User: The target is an isochorismatase from Clostridia, and the binder is a 68-residue minibinder.

Target: MKRLLLVIDYQYDFVADDGLLTAGQAAQAIEGALLRRIQDYREAGDDVLCTLDTHAADSWGQSHPEGRKFPLHCTENSPGWQLYGQLAGLGLETLTKTTYMLDQADLDWLVRQYELIELAGLTTDICVLQNAIGLYNHAVNQDLAVSFQVAADCVASFDPAGHQYALDYLQRILGFKILNA

Starting binder: SFEEREAEARRFLFRLYLRARDGVRRGDPRAADYLLEFLEYAEEVYREGLAKEDAYESIKAYVEEALR

A model of the two together, with the target as the first chain:
Amino acid sequence: MKRLLLVIDYQYDFVADDGLLTAGQAAQAIEGALLRRIQDYREAGDDVLCTLDTHAADSWGQSHPEGRKFPLHCTENSPGWQLYGQLAGLGLETLTKTTYMLDQADLDWLVRQYELIELAGLTTDICVLQNAIGLYNHAVNQDLAVSFQVAADCVASFDPAGHQYALDYLQRILGFKILNA
Amino acid sequence: SFEEREAEARRFLFRLYLRARDGVRRGDPRAADYLLEFLEYAEEVYREGLAKEDAYESIKAYVEEALR
């Protein structure tokens, strides 16, 4: 079985105490579980891929609608854009995105390459959930049998209620397997 | 082993895809060449039995659209 661990937006600006849009201690608390999960996938010979939320200062407050709601963060090639903590040293493959969800070509690539896709990272109820919805619907629309799962200890959010809602949604509506709940 | 070669081919093919995709997004004049290199390698991977034909079908469609 070909498996993918897709680590969503585990970047300095979302995790560090001085990150520009940090989820703080909640995001920091999952690092250990995330590192163990990454190691498990690599030792099994399965794939790990990290998404990088990626923005440019000149477009952020002008044309990008998220710039009206959030401060500039994850500016490409800035320190805040880099993977957080020990993940930064692992030589992990990365995939950039400029909105909450990967674009359709990226989603299509992933659902065709893997029989199982596990999501991790930040935030449970925003980018994690949106990519889960995108991957699920694309796989169904293409008649692809892809299994989906999330480890509850490998996702975090700004909002504990949103976190729990998203885990419930993933399980009940999208049929995701929830690990370590 | 076959599994190791399949994994290496898949990962390299993905890097070729990413280069082509990023080139298109940035308006890189080399993007069309990158897309053609991706397609050539994808066909080789398929012919060597390291991937199923439909494994690259969406990326082929993406490349064809970008080349119009």

What is the site like?

Reply: It spans strands, loops and a helix of the target, with hydrophobic Leu49, Leu95 and Trp109 among acidic Asp47, Glu93, Asp103 and Asp106. The binder meets it mainly through helices 1 and 3. All structures and binding outcomes here are predictions from modeled interfaces, not measurements.

User: Does mutating the binder's arginine 11 to glutamate strengthen binding?

Reply: No, predicted binding gets weaker. Arg11 forms a salt bridge with the target's Asp47 and a hydrogen bond to the Gly45 backbone. Glutamate would probably repel Asp47, though the mutant has no reliable pose to show it.

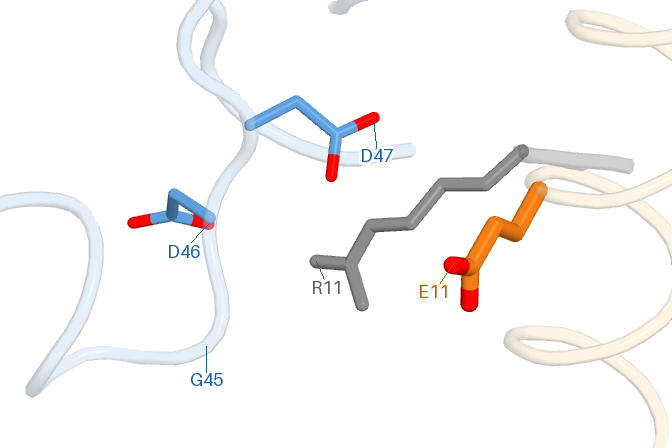
Arginine 11 to glutamate near Gly45 and Asp47, with the old side chain gray, the new one orange and target residues blue. These views use one predicted model apiece and draw its polar contacts as dashes; the text goes by what most predictions agree on, which may be fewer bonds.

User: What is the impact of leucine 18 to histidine?

Reply: Predicted binding strength is about the same. Histidine rests against the target's Leu95 as leucine does, apparently an adequate substitute. The parent sequence keeps leucine.

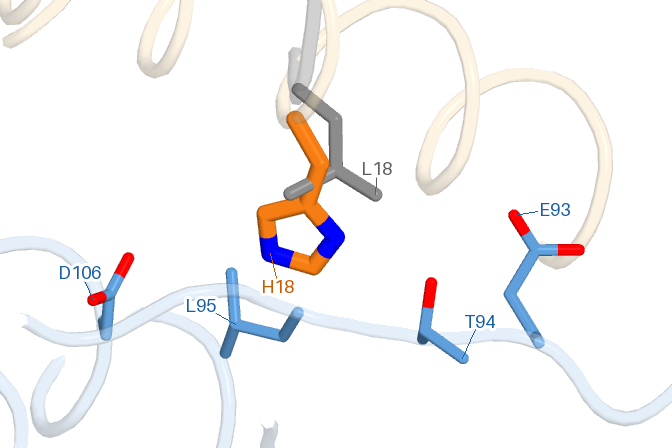
Leucine 18 to histidine beside the target's Glu93 and Leu95.

User: Take phenylalanine 14 to tyrosine, arginine 25 to methionine and isoleucine 59 to leucine together. Upgrade or downgrade?

Reply: A large predicted downgrade, with no dependable pose. In the parent sequence, Phe14 lies against the target's Leu49 and Trp109, Arg25 pairs with Asp103, and Ile59 touches Trp109. Burying a hydroxyl or losing the charge pair could be costly, but no single mutation can be blamed.

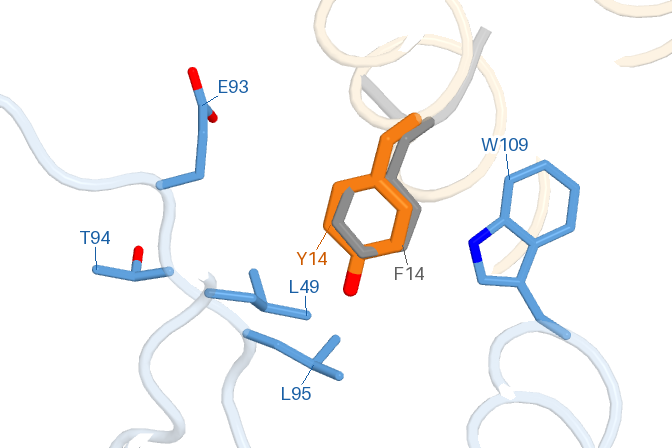
Phenylalanine 14 to tyrosine near the target's Leu49, Glu93 and Trp109.

User: Is arginine 21 to isoleucine expected to keep, gain or lose binding?

Reply: It is likely to lose a great deal. Arg21 makes a salt bridge with the target's Asp106 and a hydrogen bond to the Thr96 backbone. Isoleucine can do neither, which may explain why its placement is uncertain.

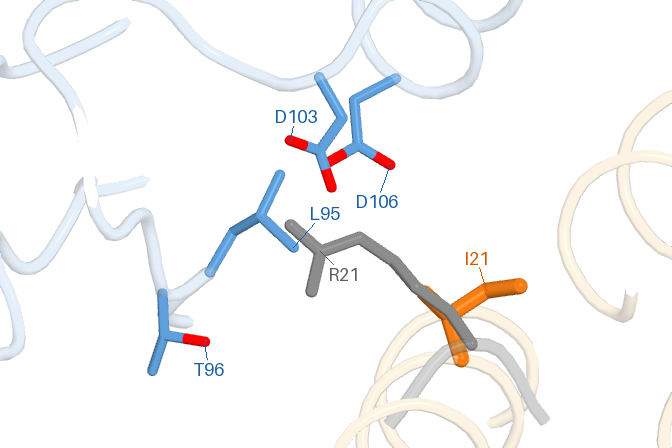
Arginine 21 to isoleucine near the target's Thr96, Asp103 and Asp106.

User: Does a mutant combining arginine 10 to tyrosine, phenylalanine 14 to valine and serine 58 to aspartate lose affinity?

Reply: Yes, predicted affinity falls sharply, and no trustworthy pose emerges. The mutations remove Arg10's salt bridge to the target's Asp47, shrink the side chain covering Leu49 and Trp109, and put an acid where Ser58 hydrogen-bonds to Asp108. Any of these could contribute.

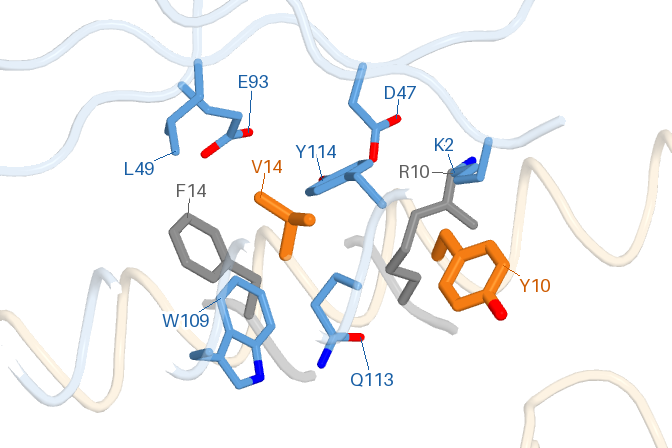
Arginine 10 to tyrosine and phenylalanine 14 to valine near the target's Asp47, Leu49 and Trp109.

User: Rate arginine 25 to lysine: helps, hurts or neutral?

Reply: It is predicted to help, and becomes the parent sequence. Lysine keeps the salt bridge to the target's Asp103. Elsewhere, binder Tyr17 gains contact with Trp109, Arg21 with Leu95, and Ser58 with Arg112, so the benefit may come from a subtly better overall fit.

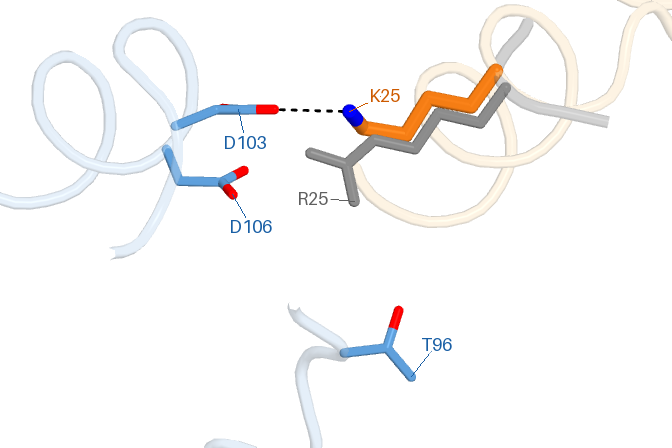
Arginine 25 to lysine near the target's Thr96, Asp103 and Asp106.

User: Does lysine 25 to proline strengthen binding?

Reply: No, modeled binding gets much weaker, and the pose is unresolved. Proline cannot pair with the target's Asp103, and it lacks a backbone amide hydrogen, so it may also distort helix 1.

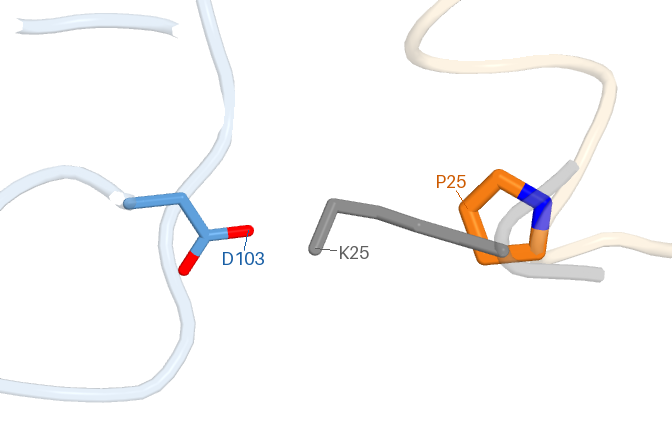
Lysine 25 to proline near the target's Asp103.

User: How does arginine 15 to asparagine affect binding strength?

Reply: Computed binding strength decreases. Arg15 lies along the target's Glu93 and forms a salt bridge with it. Short, neutral asparagine presumably cannot replace that, although the mutant's pose is too uncertain to tell.

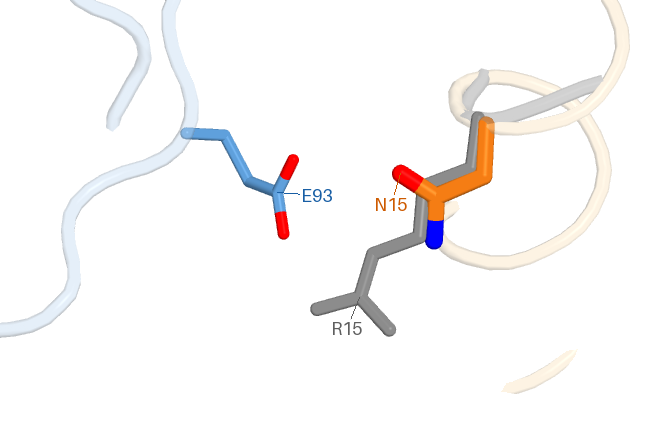
Arginine 15 to asparagine near the target's Glu93.

User: Is alanine 55 to phenylalanine an upgrade or a downgrade?

Reply: A large predicted upgrade, carried into the parent sequence. Ala55, in helix 3, only grazes the target's Arg112 and Gln113. Phenylalanine presses against both and reaches Trp109, probably filling unused space. Binder Asp54 also gains a salt bridge to Arg112, while Ser58 loses its hydrogen bond there.

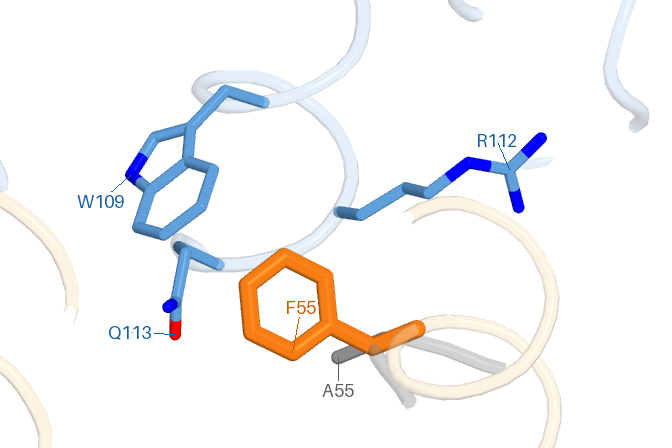
Alanine 55 to phenylalanine beside the target's Trp109, Arg112 and Gln113.

User: Should isoleucine 59 to valine keep, gain or lose binding?

Reply: It is likely to gain binding, and is kept. Ile59 touches the target's Trp109, whereas valine has no stable target contact, and Phe55 loses its contact with Arg112. The contacts do not explain this gain.

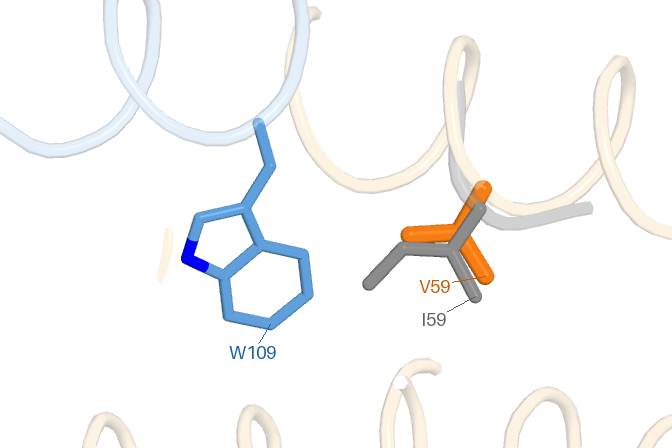
Isoleucine 59 to valine near the target's Trp109.

User: Does the leucine 18 to phenylalanine mutant lose affinity?

Reply: Yes, much of its predicted affinity is lost. The ring keeps the contact with the target's Leu95 and adds Leu49, but binder Glu6 loses its salt bridge to Lys2, and Arg10 leaves Gln113. The extra bulk may disturb how helix 1 sits.

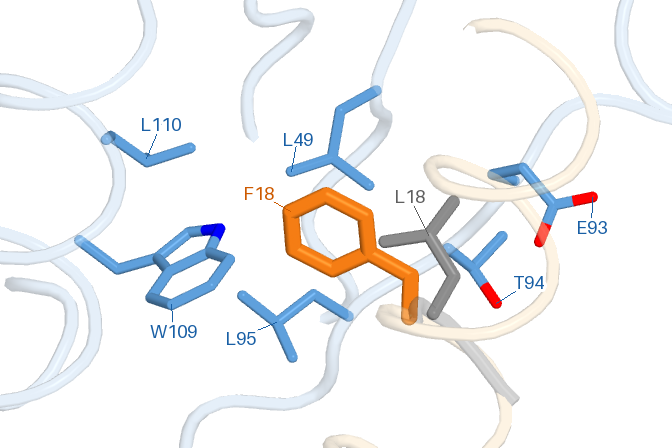
Leucine 18 to phenylalanine near the target's Leu49 and Leu95, with the old binder laid onto the new pose.

User: And leucine 18 to isoleucine: helps, hurts or neutral?

Reply: It hurts badly in the prediction. The side chain trades the target's Leu95 for Leu49, the binder shifts, and Glu6 again loses Lys2. Since histidine is tolerated in an earlier parent sequence, shape seems to matter more here than hydrophobicity: isoleucine branches close to the backbone, and phenylalanine is larger.

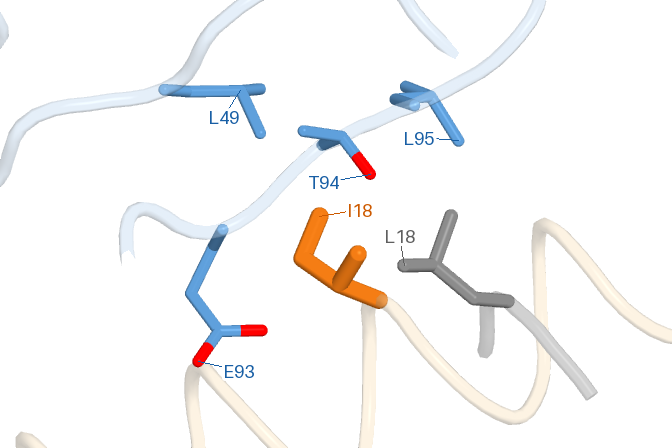
Leucine 18 to isoleucine near the target's Leu49 and Leu95.

User: Does lysine 25 to asparagine strengthen binding?

Reply: No, predicted binding weakens. The salt bridge to the target's Asp103 dwindles to a glancing contact, suggesting that this position needs length and positive charge.

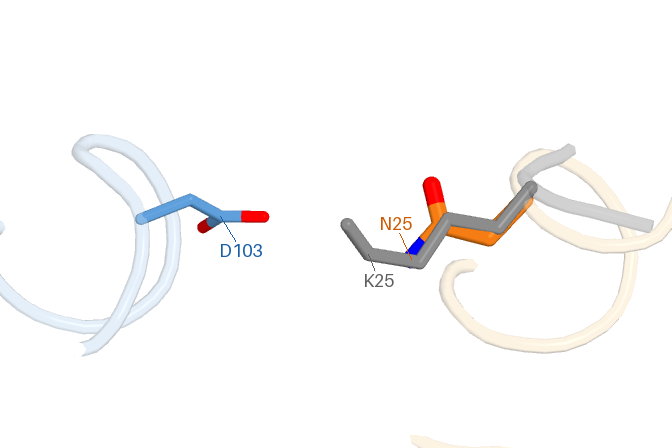
Lysine 25 to asparagine near the target's Asp103.

User: What does arginine 10 to serine do to binding strength?

Reply: Modeled binding strength decreases greatly. Arg10 pairs with the target's Asp47 and lies against Gln113 and Tyr114, while serine merely brushes Lys2 and Gln113. Binder Glu6 also loses Lys2, and Arg11 its bond to Gly45, so Arg10 probably steadies this whole end of the helix.

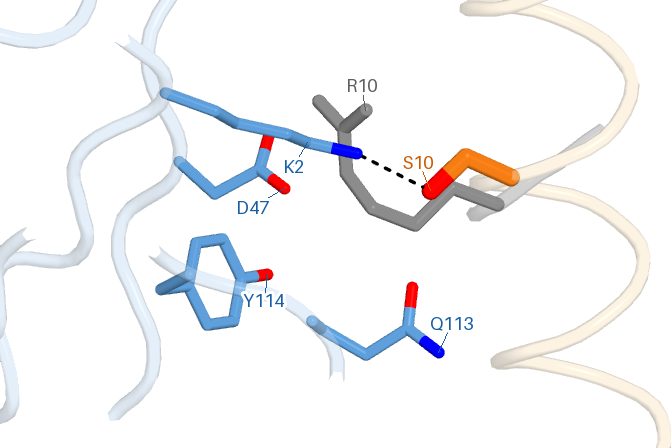
Arginine 10 to serine near the target's Asp47, Gln113 and Tyr114.

User: Is combining phenylalanine 14 to methionine, arginine 21 to lysine and tyrosine 62 to tryptophan an upgrade or a downgrade?

Reply: A predicted upgrade, and all three enter the parent sequence. Met14 covers the target's Leu49, Glu93 and Trp109 as phenylalanine does, and Trp62 keeps the contact with Ala105. Lys21 gives up Leu95 and Thr96 but pairs with both Asp103 and Asp106, while binder Lys25 moves from Asp103 to the Thr96 backbone. This mutant alone cannot apportion the credit.

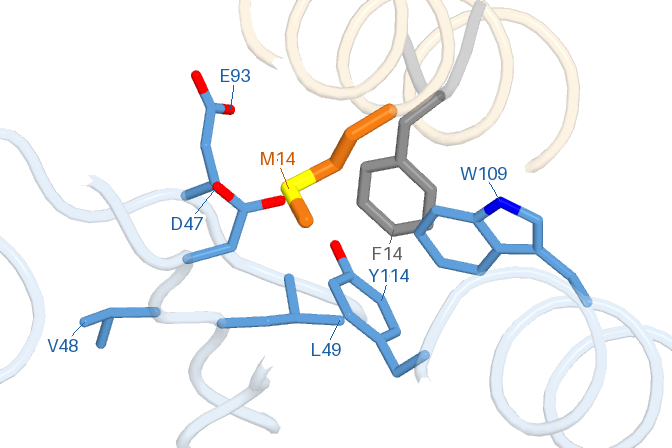
Phenylalanine 14 to methionine near the target's Leu49, Glu93 and Trp109.

User: Would methionine 14 to phenylalanine alone keep, gain or lose binding?

Reply: It is likely to lose binding, so methionine stays. The ring keeps the same target partners and adds Leu95, but binder Leu18 loses Leu49 and Glu93. Methionine earns some credit in this setting, perhaps because its flexible chain lets its neighbor settle.

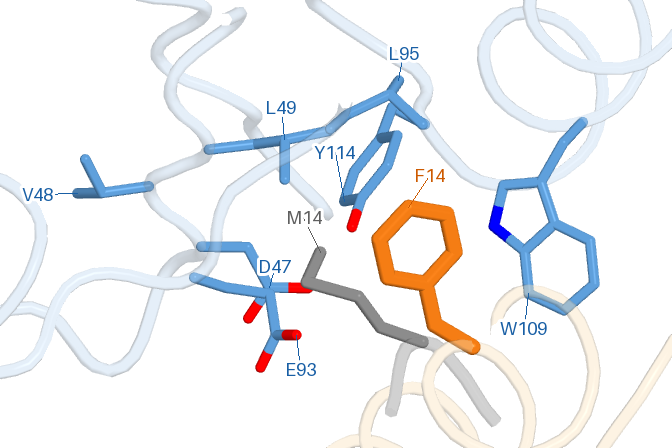
Methionine 14 to phenylalanine near the target's Leu49, Leu95 and Trp109.

User: Does the lysine 25 to arginine mutant lose affinity?

Reply: No, predicted affinity is roughly preserved. Arginine still hydrogen-bonds to the target's Thr96, losing the backbone bond but adding a salt bridge to Glu76. With Lys21 now serving Asp103, either long, basic residue seems to suit. The parent sequence keeps lysine.

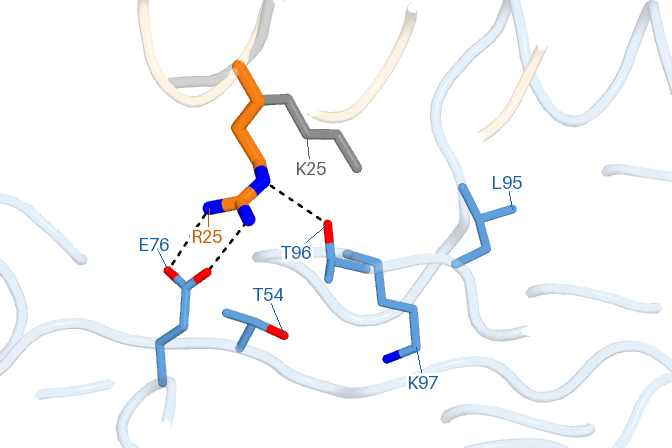
Lysine 25 to arginine near the target's Glu76 and Thr96.

User: Which design is best overall?

Reply: The parent sequence with Met14, Lys21, Lys25, Phe55, Val59 and Trp62. It has a confidently modeled interface and is predicted to bind far better than the starting binder.

Final binder: SFEEREAEARRFLMRLYLRAKDGVKRGDPRAADYLLEFLEYAEEVYREGLAKEDFYESVKAWVEEALR

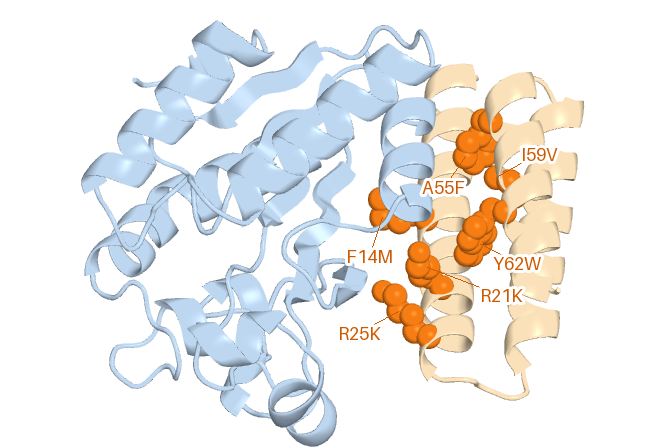
The final complex, with the target pale blue, the binder pale orange and side chains that differ from the start as orange spheres.

User: What does this target want from a binder?

Reply: The predictions favor long, positive side chains along helix 1: Arg10 and Arg11 for the target's Asp47, Arg15 near Glu93, Lys21 for Asp103 and Asp106, and lysine or arginine at 25 for Thr96. Between them, they favor flexible Met14 and Leu18 over the target's Leu49, Leu95 and Trp109. On helix 3, aromatic Phe55 against Trp109 brings the largest gain, with the smaller Val59 nearby; Trp62 is compatible, though untested alone. They disfavor neutral or acidic replacements for those basic residues, proline at 25, and phenylalanine or isoleucine at 18, where a new hydrophobic contact comes with losses elsewhere.